Reading side-chain changes in a nanobody against bL17m

The starting design is a nanobody modelled against the large ribosomal subunit protein bL17m of Geodia barretti. Every structure and outcome here is computed, not measured.

Starting design: QVQLVESGGGLVQAGDSLRLSCAASGRTSEILAMAWFRQAPGKEREFVAAINSVLRSTYYADSVRGRFTISKDNAKNTVNLRMNSLKSEDTAIYYCAATTMAIIDGYARRELYNYWGQGTQVTVSS

Target: MRHGWKFRRLGRDTVHRRALLKNLATALIKHERIVTTLAKAKELRRVGDKMITLGKRNTPGSRAEAECWMREHSLVPKLFGELSLRYEGRAGGYTRLLHIPNRVGDNAKMAVVELVDNS

Numbering is sequential along each chain, not an antibody scheme. The binder's CDR3 lies along a target strand, where A102, I104 and D105 form backbone hydrogen bonds with target V35. Binder I104 rests against target L24, I34 and T36, while D105 forms a salt bridge with target K40. Further salt bridges join binder E44 and E111 to target R103, and binder R109 to target D106. Each design below alters the best so far, called the parent.

Could I104Y+G106I weaken the interaction with the target? Yes, it likely weakens it greatly. Binder I104 sat against target L24, I34 and T36, and G106 grazed target M110. Both changes add bulk, so crowding is plausible, but no reliable pose emerges to show which matters. The parent stays.

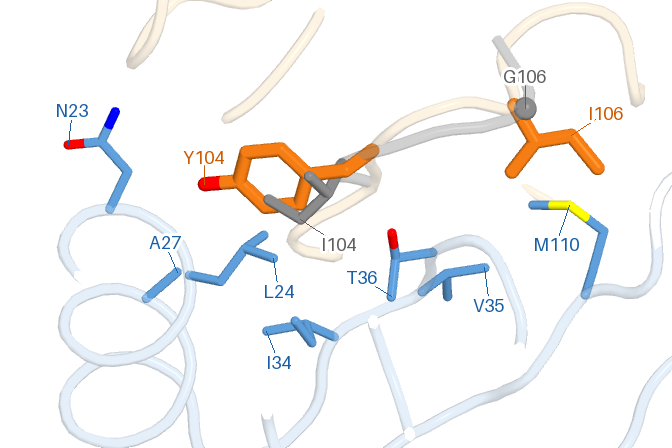
I104Y+G106I near target L24, I34 and M110, with old side chains gray, new ones orange and target residues blue. The close-ups each come from a single predicted structure, whose polar contacts are dashed; only those that persist from model to model count as bonds in the text.

Should I expect V54T+Y107M to leave binding intact, or change it? Change it, for the better, by prediction, and this becomes the parent. In CDR2, V54 brushed target A27 and H31, whereas threonine brushes only H31. Neither residue at binder position 107 makes a lasting contact, and I104 loses target T36. The contacts do not explain the gain.

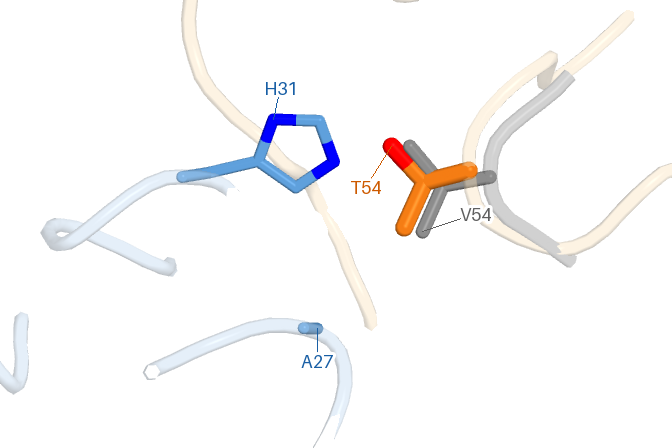
V54T beside target A27 and H31.

If D105V were adopted, would it be worth keeping? No, predicted binding declines sharply. The aspartate hydrogen-bonded to target T36 and paired with the positive charge of target K40. Valine's side chain can do neither, which may be why the binder finds no dependable placement.

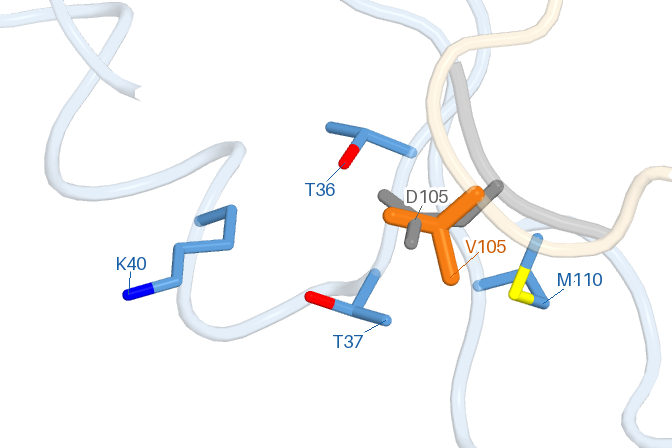
D105V among target T36, T37 and K40.

Could G106F+E111I weaken the interaction? Yes, it likely weakens it severely, and the pair is dropped. In this parent, binder G106 only skims target M110, and E111 has no steady partner. The design adds a ring and removes a charge, but its pose is too uncertain to reveal a cause.

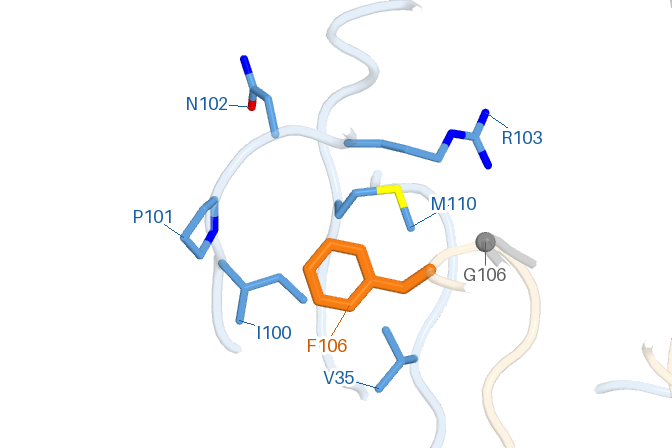
G106F near target P101, R103 and M110.

Should I expect I104M to leave binding intact, or change it? Predicted binding improves, and M104 is carried forward. Methionine keeps isoleucine's contacts with target L24 and I34 and the backbone bond to V35, while also reaching target A27. Its longer, flexible chain seems to suit this nonpolar patch between helix and strand.

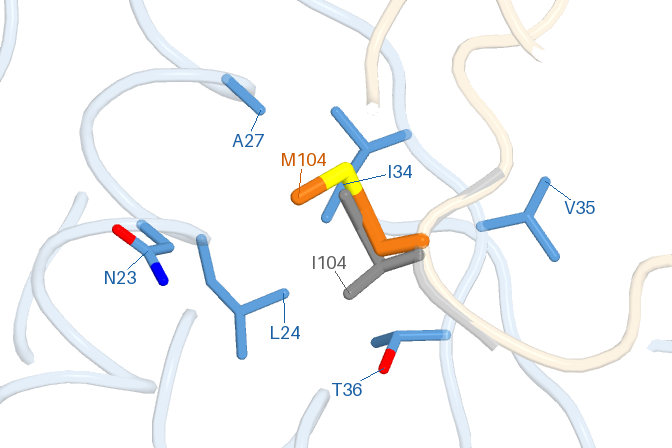
I104M against target L24, A27 and I34.

Would G106F+R109Q be worth keeping for binding purposes? No, modelled binding falls steeply. Binder R109 touched target N102, N107, A108 and M110; glutamine instead bonds to the backbone of target P101 and N102 and, like F106, leans on target R103. Binder A102 gains a backbone bond to target R33, but D105 stops packing against target K40. Neither change can be blamed alone.

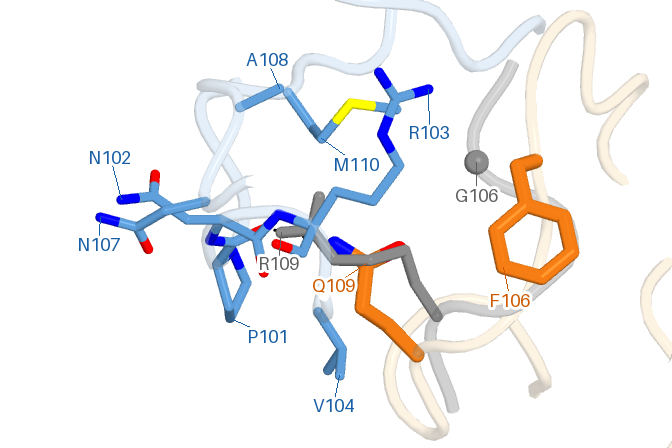
G106F+R109Q near target P101, N102, R103 and M110.

Could T54V+E111I weaken the interaction? Unlikely; it should stay similar, so the parent stands. The restored valine presses on target H31, and binder position 111 trades target R103 for P101. New contacts with target R33, V35 and V112 may offset the lost packing on target K40 and the lost bond to A108.

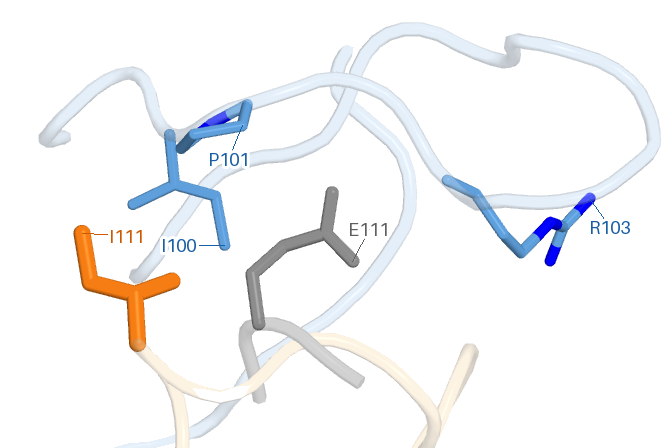
E111I beside target I100, P101 and R103.

Should I expect I103T to leave binding intact, or change it? Expect a change much for the worse, so the parent is retained. Binder I103 only grazed target V35, yet with the smaller, polar threonine no convincing pose forms. Isoleucine may support the shape of CDR3, though the contacts cannot establish that.

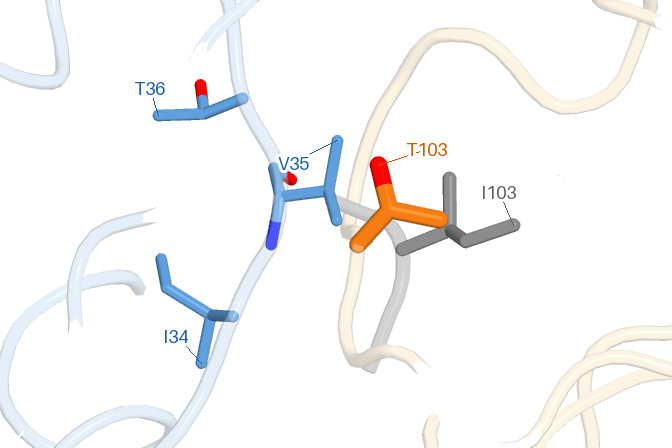
I103T laid onto the parent's pose, near target I34, V35 and T36.

If T54Q+M101Y were adopted, would it be worth keeping? No, computed binding declines. Glutamine turns a light touch on target H31 into packing and a hydrogen bond, while tyrosine keeps methionine's contacts with target R33 and V35 and adds V112. These added contacts leave the decline unexplained.

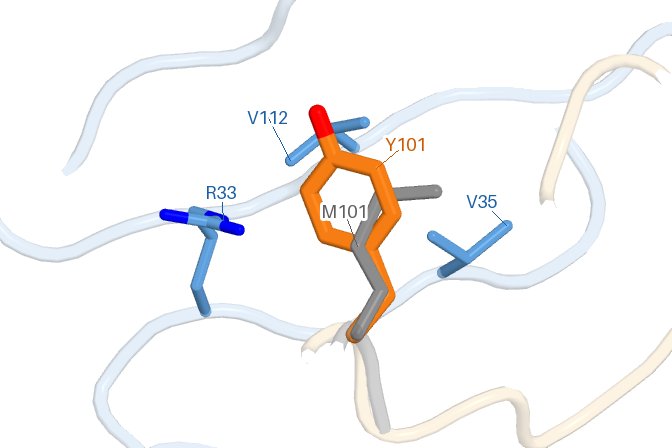
M101Y against target R33, V35 and V112.

Could G106F alone weaken the interaction? Yes, it likely does, and it is set aside. Where glycine skimmed target M110, the ring covers target T36, T37, A108, K109 and M110. Salt bridges to target D106 and R103 appear, while binder R109 loses its bond to target A108. Covering more surface is no guarantee of a better prediction.

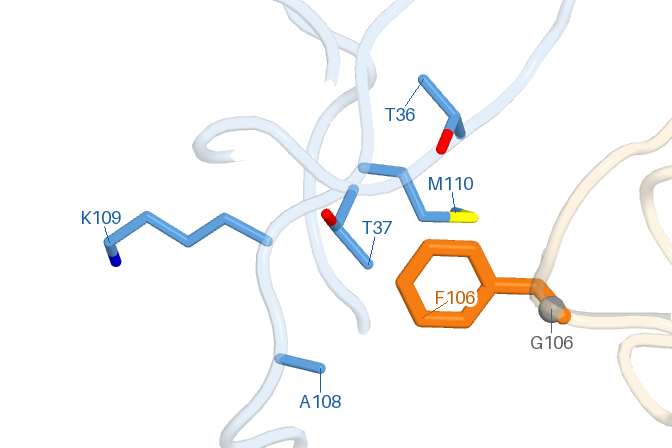
G106F among target T36, T37, A108, K109 and M110.

Should I expect D105S to leave binding intact, or change it? Change it, for the worse, in the model, so aspartate stays. Serine only brushes the site, losing the hydrogen bonds to target V35 and T36 and the salt bridge to K40. Together with D105V, this suggests that aspartate's charge and reach matter, and polarity alone is insufficient.

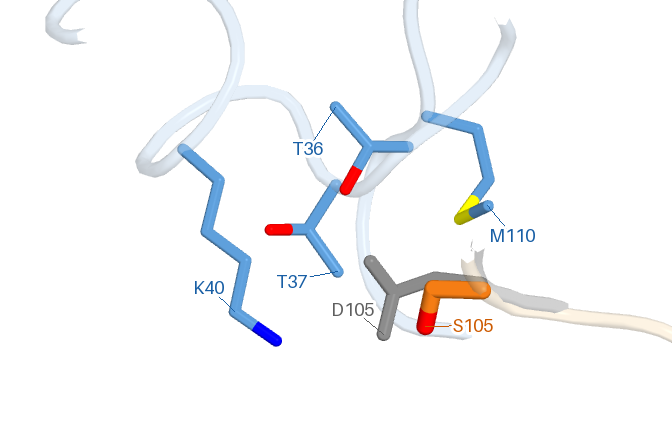
D105S near target T36, T37 and K40.

Would M104Y be worth adopting? No, binding is predicted to decline. Tyrosine retains target L24, A27 and the V35 backbone bond, but exchanges target I34 for N23. Binder D105 also loses its packing on target K40, although salt bridges to target D106 and R103 form. The rigid ring may span helix and strand less well than methionine.

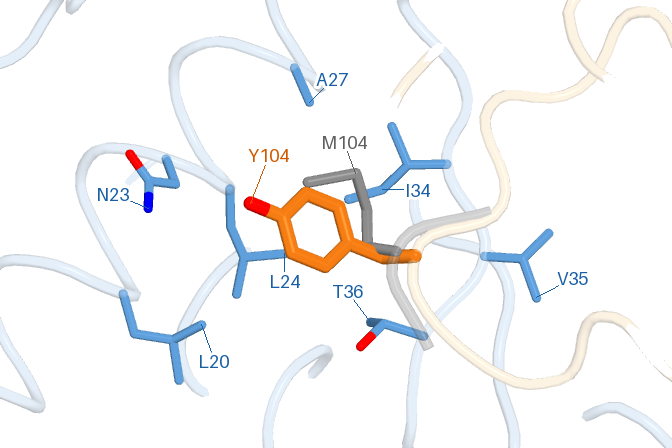
M104Y beside target N23, L24, A27 and I34.

Could G106F+E111I weaken the interaction in the current parent? Unlikely; it should strengthen it, and both changes are carried forward. In place of glycine's faint contact with target M110, F106 makes a backbone hydrogen bond to target R103. Binder position 111 moves from that arginine to target P101, a suitable nonpolar partner for isoleucine. Binder M101 gains target V112, A102 bonds to target R33, and M107 meets target R103. Binder R109 loses its bond to target A108, but R110 no longer sits near the like charge of target R103.

The same pair fared far worse earlier, in a parent differing only by having I104. Methionine there may anchor the loop well enough to permit this rearrangement.

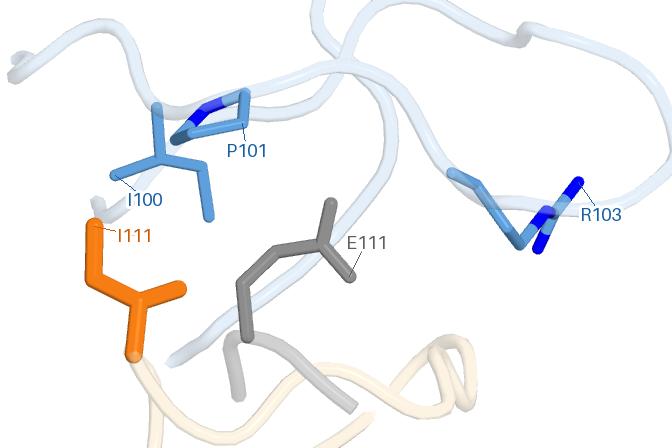
E111I near target I100, P101 and R103.

Should I expect A102T+M104F to leave binding intact, or change it? Expect a large loss, so neither is kept. Binder A102 nestled against target H31 and I34, with M104 on target L24, A27 and I34. A branched side chain and a rigid ring may overcrowd these neighboring sites, but no trustworthy pose is available to check.

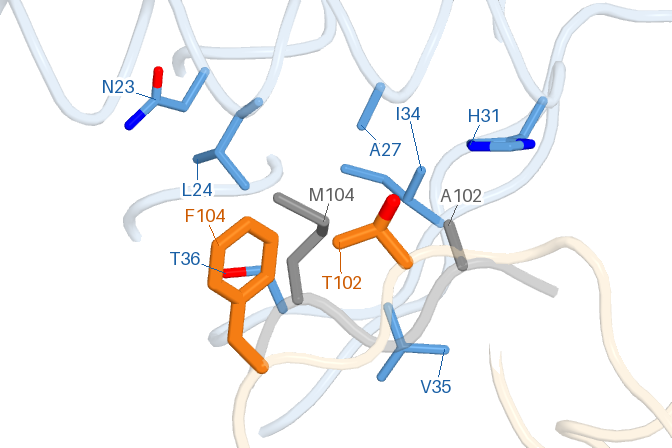
A102T+M104F near target L24, A27, H31 and I34.

If A102G were adopted, would it be worth keeping? No, predicted binding drops sharply and the pose becomes uncertain. Glycine removes the methyl group that met target H31 and I34, and may loosen the backbone that bonded to target R33 and V35.

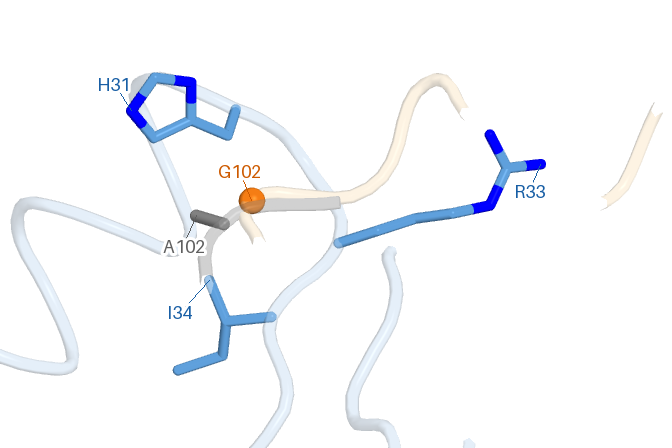
A102G beside target H31, R33 and I34.

Could R109T+I111L weaken the interaction? Yes, it likely weakens it, and the parent stays. Binder R109 lay against target P101 and V104 and bonded to the backbone of N102; the shorter threonine holds no steady contact. Leucine, like isoleucine, meets target P101, so losing arginine is the likelier cause, though it is not tested alone.

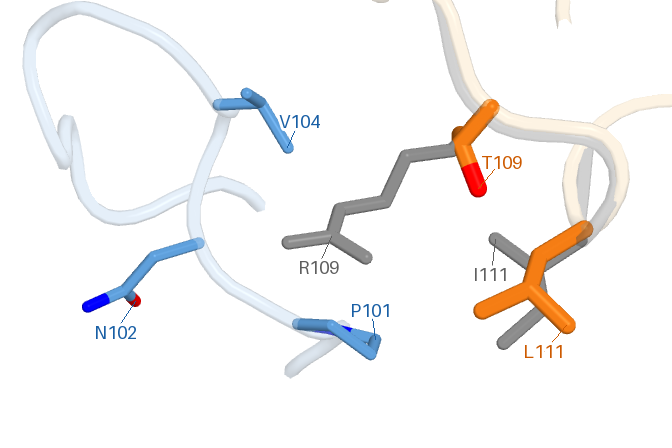
R109T+I111L near target P101, N102 and V104.

The best design overall carries V54T+I104M+G106F+Y107M+E111I. It has a confidently modelled interface and is predicted to bind far better than the start.

Final design: QVQLVESGGGLVQAGDSLRLSCAASGRTSEILAMAWFRQAPGKEREFVAAINSTLRSTYYADSVRGRFTISKDNAKNTVNLRMNSLKSEDTAIYYCAATTMAIMDFMARRILYNYWGQGTQVTVSS

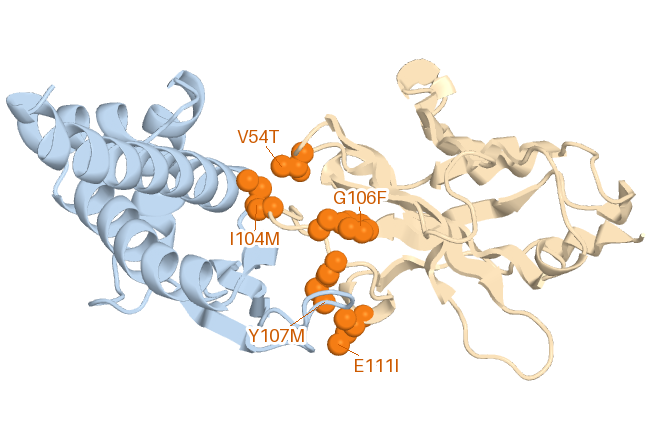
The final complex, with the target pale blue, the binder pale orange and side chains that differ from the start as orange spheres.

The predictions favor a CDR3 that pairs its backbone with target R33 and V35. Along it, they prefer a small alanine at 102 against target H31 and I34, nonpolar isoleucine at 103, flexible methionine at 104 across target L24, A27 and I34, and aspartate at 105 for target T36 and K40. Around target P101, they favor the binder's long R109 and nonpolar I111, with F106 helping only in the company of I111 and M104. They argue against aromatic rings at binder position 104, glycine at 102, threonine at 103 and removing the charge at 105.